The target is the protein component of ribonuclease P from an unclassified gammaproteobacterium. In bacteria, this protein helps a catalytic RNA trim the 5′ ends of transfer RNA precursors.

Target sequence: MSLRRAGPRDASACPSSGVPGRRKRFAKQSRLDHPLEFKRVFRSSHRSVDRLFVAVARVNDKEQARLGLAISKKWVKKAVVRNRLKRQIRESFRKHQTQLAGLDIVVMTNRAPGQPSNKQISESLQNHWLTLLKKCEQSSSQ

The site spans a helix bearing Lys39, Phe42 and Arg43, strands bearing Arg47, Val49, Val54 and Met108, and loops that include Ser45, Lys74, Trp75 and Arg111. The binder is a nanobody of 113 residues, with three binding loops (CDR1, CDR2 and CDR3) on a supporting framework.

Starting design: QVQLQESGGGLVQAGGSLRLSCAASGNIEDLLYVGWYRQAPGKEREFVAAIFADGLTDYADSVKGRFTISRDNAKNTVYLQMNSLKPEDTAVYYCASLETGYWGQGTQVTVSS

Predicted structure:
Amino acid sequence: MSLRRAGPRDASACPSSGVPGRRKRFAKQSRLDHPLEFKRVFRSSHRSVDRLFVAVARVNDKEQARLGLAISKKWVKKAVVRNRLKRQIRESFRKHQTQLAGLDIVVMTNRAPGQPSNKQISESLQNHWLTLLKKCEQSSSQ
Amino acid sequence: QVQLQESGGGLVQAGGSLRLSCAASGNIEDLLYVGWYRQAPGKEREFVAAIFADGLTDYADSVKGRFTISRDNAKNTVYLQMNSLKPEDTAVYYCASLETGYWGQGTQVTVSS
Repeated sequence: MSLRRAGPRDASACPSSGVPGRRKRFAKQSRLDHPLEFKRVFRSSHRSVDRLFVAVARVNDKEQARLGLAISKKWVKKAVVRNRLKRQIRESFRKHQTQLAGLDIVVMTNRAPGQPSNKQISESLQNHWLTLLKKCEQSSSQ
Repeated sequence: QVQLQESGGGLVQAGGSLRLSCAASGNIEDLLYVGWYRQAPGKEREFVAAIFADGLTDYADSVKGRFTISRDNAKNTVYLQMNSLKPEDTAVYYCASLETGYWGQGTQVTVSS
């Protein structure tokens, strides 16, 4: 299976930080963008599942969290809906990125999620982050 | 929702072969990924092999060349053919998809020396 690279180009939305060459935190260092990286995460047994999303995590050897997205065209047919979900997932990830340090995470849509509100999506993602942190912490201590 | 059921475990001598089955209750072609994992007593569950929806496969280094994963869409089943078995292959074997994220009861494989 060929997984699509996460993280669009974002030149239009950059904040005015004033430092040349600075990139958005998510776009480069926090992105899983190679098929082999997705494959390594998929090997992990650390998973969190609810009606909206499936999230899988593996412990990485880096000091920061990384995120990959696999938003299914089969279950989410309209591109505008897929892009909105990607944005909301990335925003939630950024908010929790310090807590998630040391994890590579892939988030996928589950089947037929209906039309969840932004609040339902945000709460679902928060629960996934917490669950993955607990599972990866418990597994590492063994 | 697709459910997966493991079977085909048993007792076998080192050097022997065994074929595990992962039967799906729904359409197995709908799954992006079906993976086999194993857990020996006192150890963490570890990755063994996987097959993706597009037919690509992935194997842990410890099993490459000995194990083969395959999918039979007509039987709605993923198989793990395990050849040249070693005592260190002894474990409970589980199959799982990404979309469900939960573990079944597994099937015991015991390789005697």

Residues are numbered sequentially along each chain, not by an antibody scheme. Each round edits the working design, the best one so far, and is compared with it. All structures and effects described here are computed, and none has been checked by experiment.

## Round 1: Tyr33 and Tyr59

The binder takes two edits, Tyr33 to Leu in CDR1 and Tyr59 to Arg in CDR2. Predicted binding is much weaker, and both are dropped.

Tyr33 lies against the target's Phe42 and hydrogen-bonds to its backbone, while the backbone of Tyr59 bonds to the target's Arg43. The edited nanobody docks differently, with Leu33 on the target's Val54 and Arg59 holding no lasting contact. Losing an aromatic ring could loosen the grip on the helix, as could adding positive charge near Arg43, but the two effects cannot be separated.

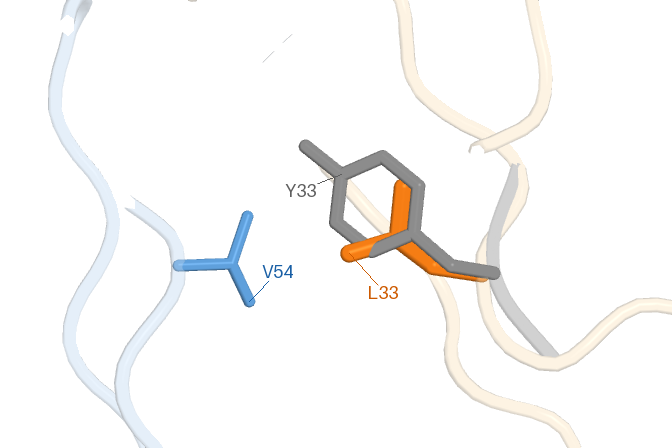
Tyr33 to Leu near the target's Val54, with the old binder laid onto the new pose and, as in all close-ups, the old side chain gray, the new one orange and target residues blue. Each close-up shows one of several predicted models, with close polar atoms joined by dashes; the text goes by what most predictions agree on, which may be fewer bonds.

## Round 2: Leu32 and Phe52

Leu32 to Ile in CDR1 is paired with Phe52 to Ile in CDR2. The pair comes out behind in the prediction and is not kept.

Ile32 reaches the target's Met108, where Leu32 has no stable partner. Phe52, however, rests on the target's Met1 and Phe42, and Ile52 retains only Phe42. A small branched side chain may cover this surface less well than a flat ring, though either edit could be responsible.

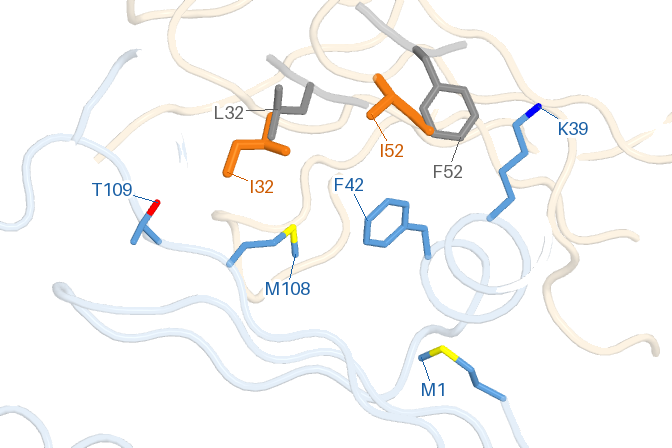
Phe52 to Ile and Leu32 to Ile, with the target's Met1, Lys39, Phe42 and Met108.

## Round 3: Asp30 and Ala53

With Asp30 to Gln in CDR1 and Ala53 to Ser in CDR2, predicted binding is essentially unchanged. The working design stays as it is.

Asp30 forms a salt bridge, a pairing of opposite charges, with the target's Lys74. Neutral Gln30 simply leans on that lysine. Neither Ala53 nor Ser53 engages the target, and the binder's Asp58 stops packing against the target's Lys39. The salt bridge to Lys74 therefore seems replaceable at this stage.

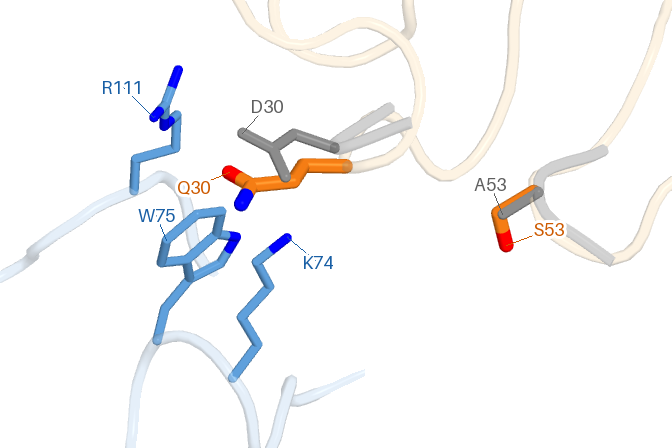
Asp30 to Gln and Ala53 to Ser, with the target's Lys74, Trp75 and Arg111.

## Round 4: Gly101

Gly101 to Arg, in CDR3, is predicted to boost binding, and the variant becomes the working design.

Glycine has no side chain and only grazes the target's Val49, whereas Arg101 settles against it. Although arginine has a charged tip, its long hydrocarbon stem can cover a nonpolar residue while the tip stays in water. That added coverage plausibly explains the gain.

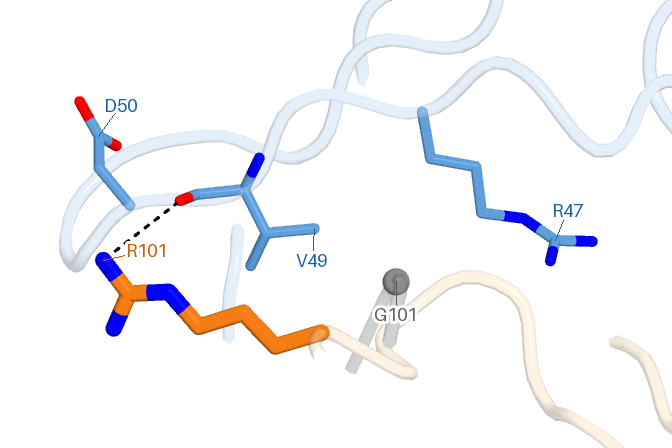
Gly101 to Arg, with the target's Arg47, Val49 and Asp50.

## Round 5: Arg101

The same CDR3 position changes again, Arg101 to Phe. Predicted binding is reduced, so arginine stays.

Phe101 hardly reaches the target's Val49. A new salt bridge between the binder's Glu99 and the target's Arg111 does not make up the difference. Hydrophobicity alone is evidently not enough here, perhaps because a rigid ring cannot follow the surface as a flexible chain can.

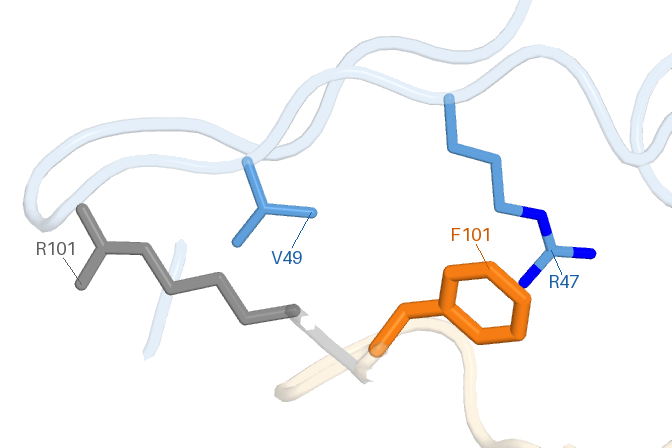
Arg101 to Phe near the target's Arg47 and Val49, with the old binder laid onto the new pose.

## Round 6: Phe52 and Leu98

Phe52 to Ser in CDR2 comes with Leu98 to Gln in CDR3. Together they are computed to be highly unfavorable and are discarded.

In the working design, Phe52 lies on the target's Lys39 and Phe42, and Leu98 on its Phe42 and Met108. The variant has no reliable docking arrangement, so its contacts cannot be read. Both edits put polar groups in place of nonpolar side chains around Phe42, which probably undermines a hydrophobic center of the interface.

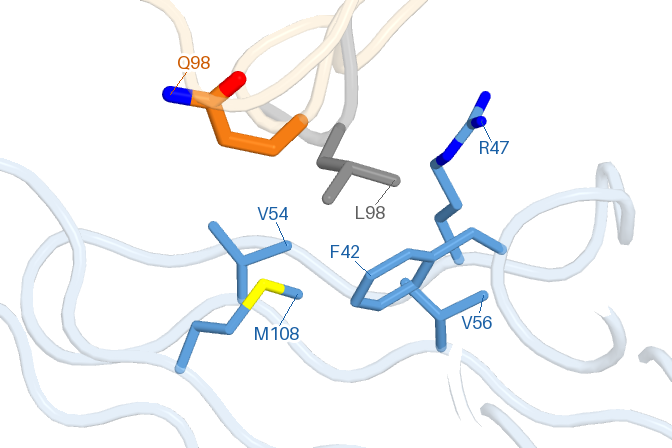
Leu98 to Gln, with the variant laid onto the earlier design's pose beside the target's Phe42, Arg47, Val54, Val56 and Met108.

## Round 7: Ser97

The edit is Ser97 to Thr, in CDR3. Predicted binding is weaker, and serine is retained.

Ser97 is only just in touch with the target's Arg47 in this model. Thr97 bonds to it through the binder's backbone, and Glu99 again pairs with the target's Arg111. These apparent gains do not explain the result. Threonine's branched side chain may fit poorly at the base of the loop.

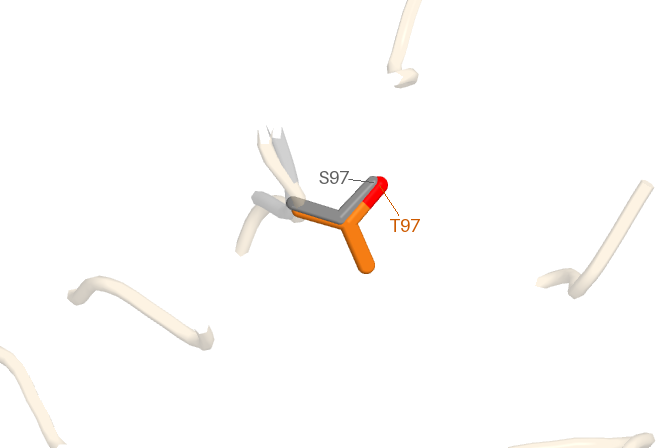
Ser97 to Thr, with no target residue near enough to be drawn.

## Round 8: Glu29 and Leu56

Glu29 to Asp in CDR1 and Leu56 to Asp in CDR2 are made together. This variant comes out ahead in the prediction, and both edits are carried forward.

Glu29 only brushes the target's Lys74, and the shorter Asp29 has no consistent contact. Leu56, which began on the target's Met1, by now has no regular partner. Asp56 forms a salt bridge with the target's Lys39, and the backbone of the binder's Thr57 gains a hydrogen bond to the same lysine. This pairing is the likelier source of the gain, though neither edit is tested alone.

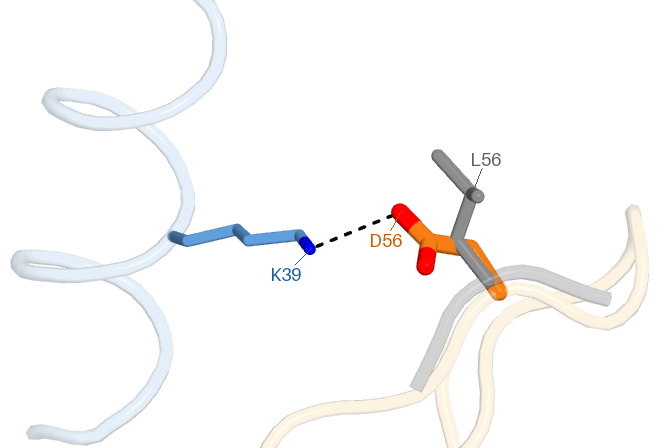
Leu56 to Asp, with the target's Lys39.

## Round 9: Asp58 and Tyr59

Two CDR2 neighbors change, Asp58 to Tyr and Tyr59 to Glu. They are predicted to diminish binding sharply, and neither is adopted.

Asp58 sits against the target's Lys39 and forms a salt bridge with its Arg43, which the backbone of Tyr59 also holds. After the edits, no trustworthy pose emerges. Removing the acid from this basic helix is a plausible cause, and moving the charge one place along does not rescue it. Tyr59 is also replaced in the large setback of round 1, so it may matter too.

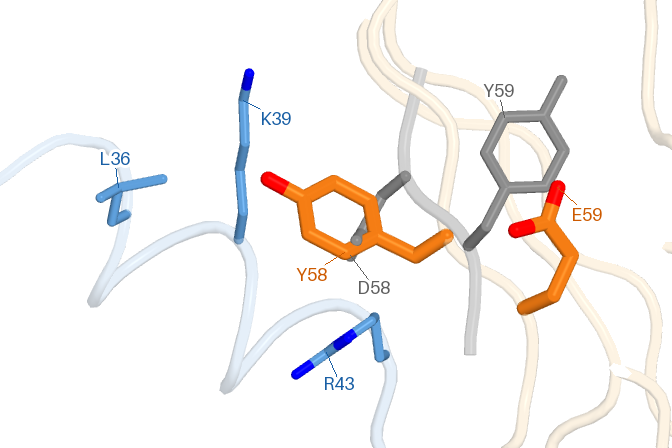
Asp58 to Tyr and Tyr59 to Glu, with the target's Leu36, Lys39 and Arg43.

## Round 10: Asp54 and Asp56

Asp54 to Ser and Asp56 to Ile, both in CDR2, are computed to be unfavorable. The working design keeps its aspartates.

Position 54 has no persistent contact before or after. Ile56 cannot form the salt bridge to the target's Lys39, and the backbone bond from the binder's Thr57 disappears with it. This supports a role for Asp56, although losing the charge of Asp54 may also count against so basic a target.

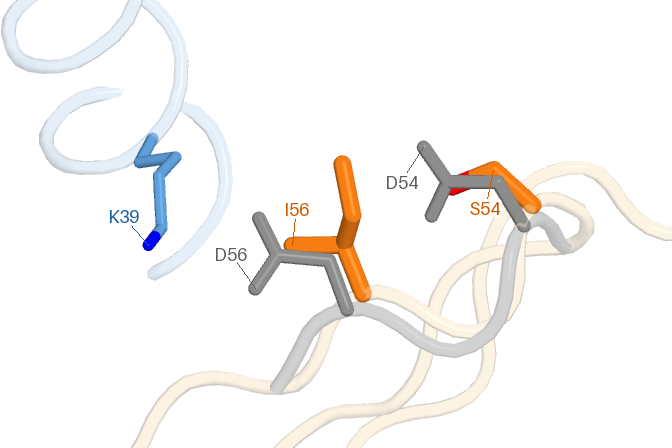
Asp56 to Ile and Asp54 to Ser, with the target's Lys39.

## Round 11: Tyr33 and Ser97

Tyr33 to Trp in CDR1 accompanies Ser97 to Ala in CDR3. Predicted binding is improved, and both enter the working design.

Trp33 stays on the target's Phe42 but gives up tyrosine's hydrogen bond to that residue's backbone, as does the binder's framework Tyr37. Ala97 has the same backbone bond to the target's Arg47 that Ser97 makes in this model, so the hydroxyl is not needed for it. Tryptophan's broader ring may repay the lost bonds, and small alanine may fit where threonine seemingly does not. The credit belongs to the pair.

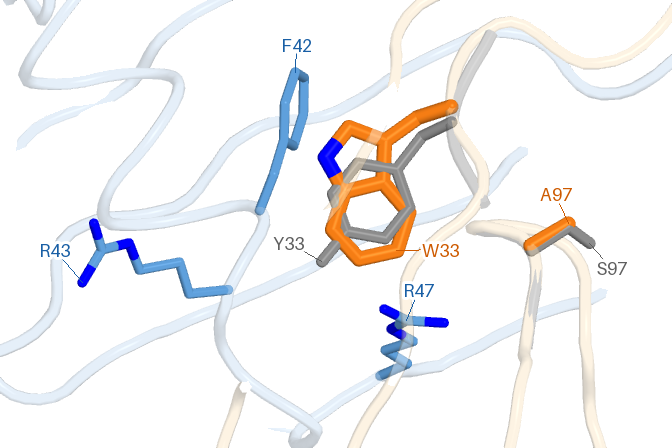
Tyr33 to Trp and Ser97 to Ala, with the target's Phe42, Arg43 and Arg47.

## Round 12: Phe52 and Arg101

Phe52 to Glu in CDR2 and Arg101 to Asp in CDR3 leave predicted binding weaker, and both are set aside.

Glu52 loses the ring's packing on the target's Phe42 and scarcely meets Lys39. Arg101 by now hydrogen-bonds to the backbone of the target's Val49 as well as resting on it, and Asp101 keeps only the packing. Acids apparently help this binder only where they find a partner.

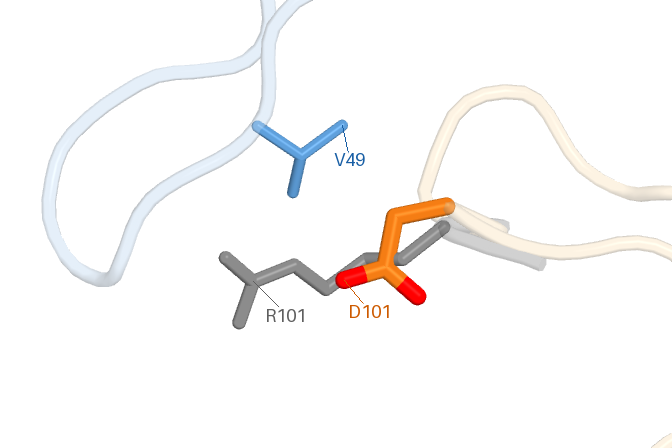
Arg101 to Asp, with the target's Val49.

## Round 13: Asp30

On its own, Asp30 to Tyr in CDR1 comes out behind in the prediction. Aspartate remains.

Asp30 now forms salt bridges with the target's Lys74 and Arg111 and nestles against Trp75 and Arg111. Tyr30 touches the same residues but offers no charge. Glutamine is tolerated in round 3, when only the Lys74 bridge is at stake, so the cost here may reflect the added Arg111 pairing or tyrosine's bulk.

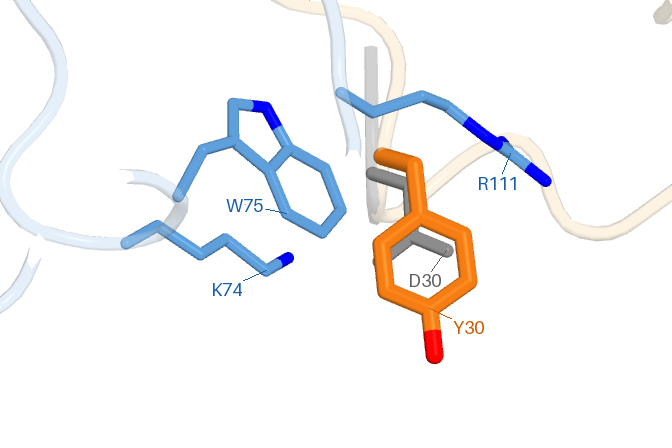
Asp30 to Tyr, with the target's Lys74, Trp75 and Arg111.

## Round 14: Phe52 and Arg101

This round combines Phe52 to Trp in CDR2 with Arg101 to Val in CDR3. Predicted binding is reduced, and the working design stands.

Trp52 keeps the target's Phe42 but trades Lys39 for Leu3. Val101 still meets the target's Val49, without the hydrogen bond to its backbone. Either loss could matter, since both edits preserve nonpolar contact while giving up a specific interaction.

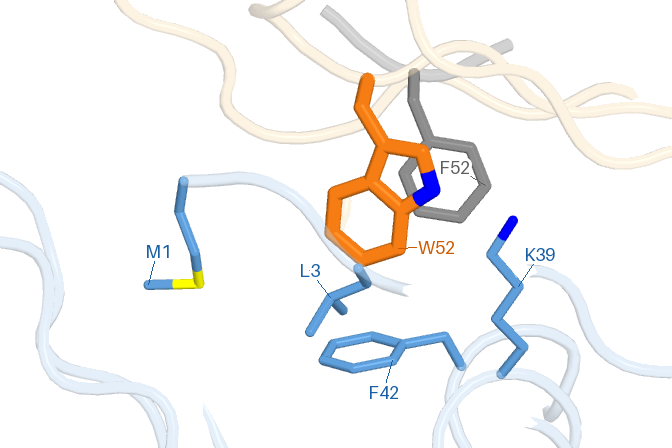
Phe52 to Trp, with the target's Met1, Leu3, Lys39 and Phe42.

## Round 15: Asp29

Asp29 to Gln, in CDR1, leaves predicted binding about the same and is not taken up.

The backbone of Asp29 hydrogen-bonds to the target's Lys74 in the working design, whereas Gln29 makes only glancing contact. Neither that bond nor the charge seems to contribute much, which further points to Asp56 as the useful edit of round 8.

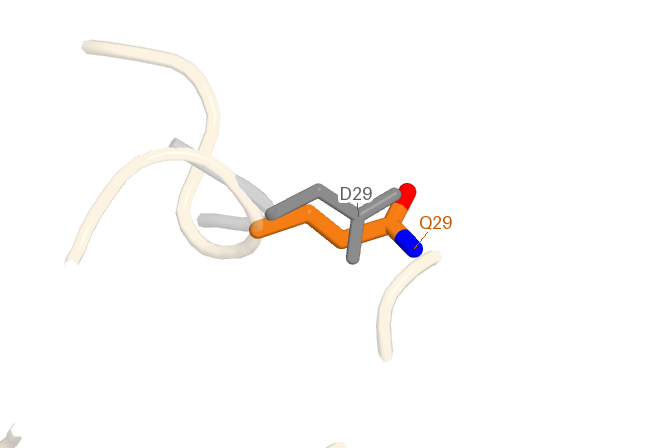
Asp29 to Gln, with no target residue within drawing range.

## Round 16: Asp56

Asp56 to Arg, in CDR2, is predicted to diminish binding, so aspartate is kept.

The salt bridge to the target's Lys39 is lost, and Arg56 finds no other partner. Like charges may repel here, but uncharged leucine and isoleucine also fail to engage the lysine, so the missing acid is the simplest explanation.

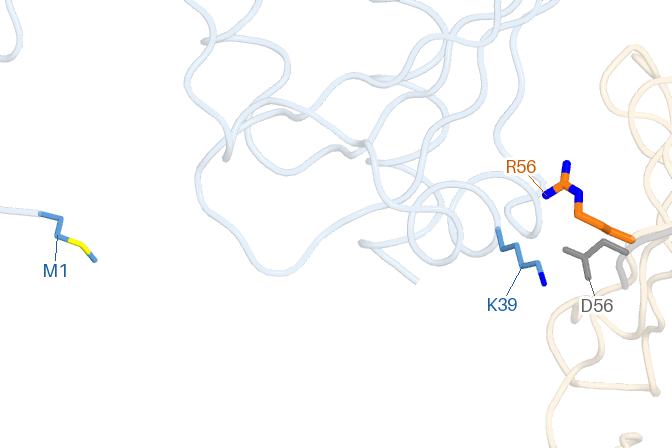
Asp56 to Arg, with the target's Met1 and Lys39.

## What the target wants

The best design overall is the one from round 11, carrying Glu29 to Asp, Tyr33 to Trp, Leu56 to Asp, Ser97 to Ala and Gly101 to Arg. Its predicted binding is much stronger than that of the starting design, and its interface is modelled with confidence.

Final design: QVQLQESGGGLVQAGGSLRLSCAASGNIDDLLWVGWYRQAPGKEREFVAAIFADGDTDYADSVKGRFTISRDNAKNTVYLQMNSLKPEDTAVYYCAALETRYWGQGTQVTVSS

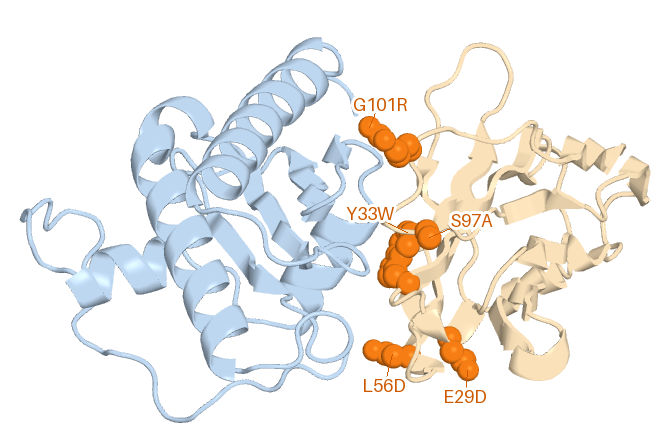
The whole final complex, with the target pale blue, the binder pale orange and side chains that differ from the start as orange spheres.

The predictions favor nonpolar cover for the target's Phe42, supplied by the binder's Leu32, Trp33, Phe52 and Leu98, with Leu98 also reaching Met108. Around this center they favor acids facing basic target residues: Asp56 at Lys39, Asp58 at Arg43, and Asp30 at Lys74 and Arg111. The binder's framework adds Tyr37 and Phe47 against the target's Arg43, and Trp103 against Ser45, though no round tests these.

In CDR3, the predictions favor a small, unbranched residue at 97 and arginine at 101, where it both covers the target's Val49 and bonds to its backbone. Position 29 appears tolerant.

They argue against a non-acidic residue at 56, tyrosine at 30, threonine at 97 and phenylalanine at 101. Every variant that replaces Phe52, Asp58, Tyr59 or Leu98 also falls behind, although always with a second edit present. The largest predicted losses come from pairs of edits that disturb the binder's hold on the helix bearing the target's Phe42 and Arg43, so that hold is the first thing to preserve.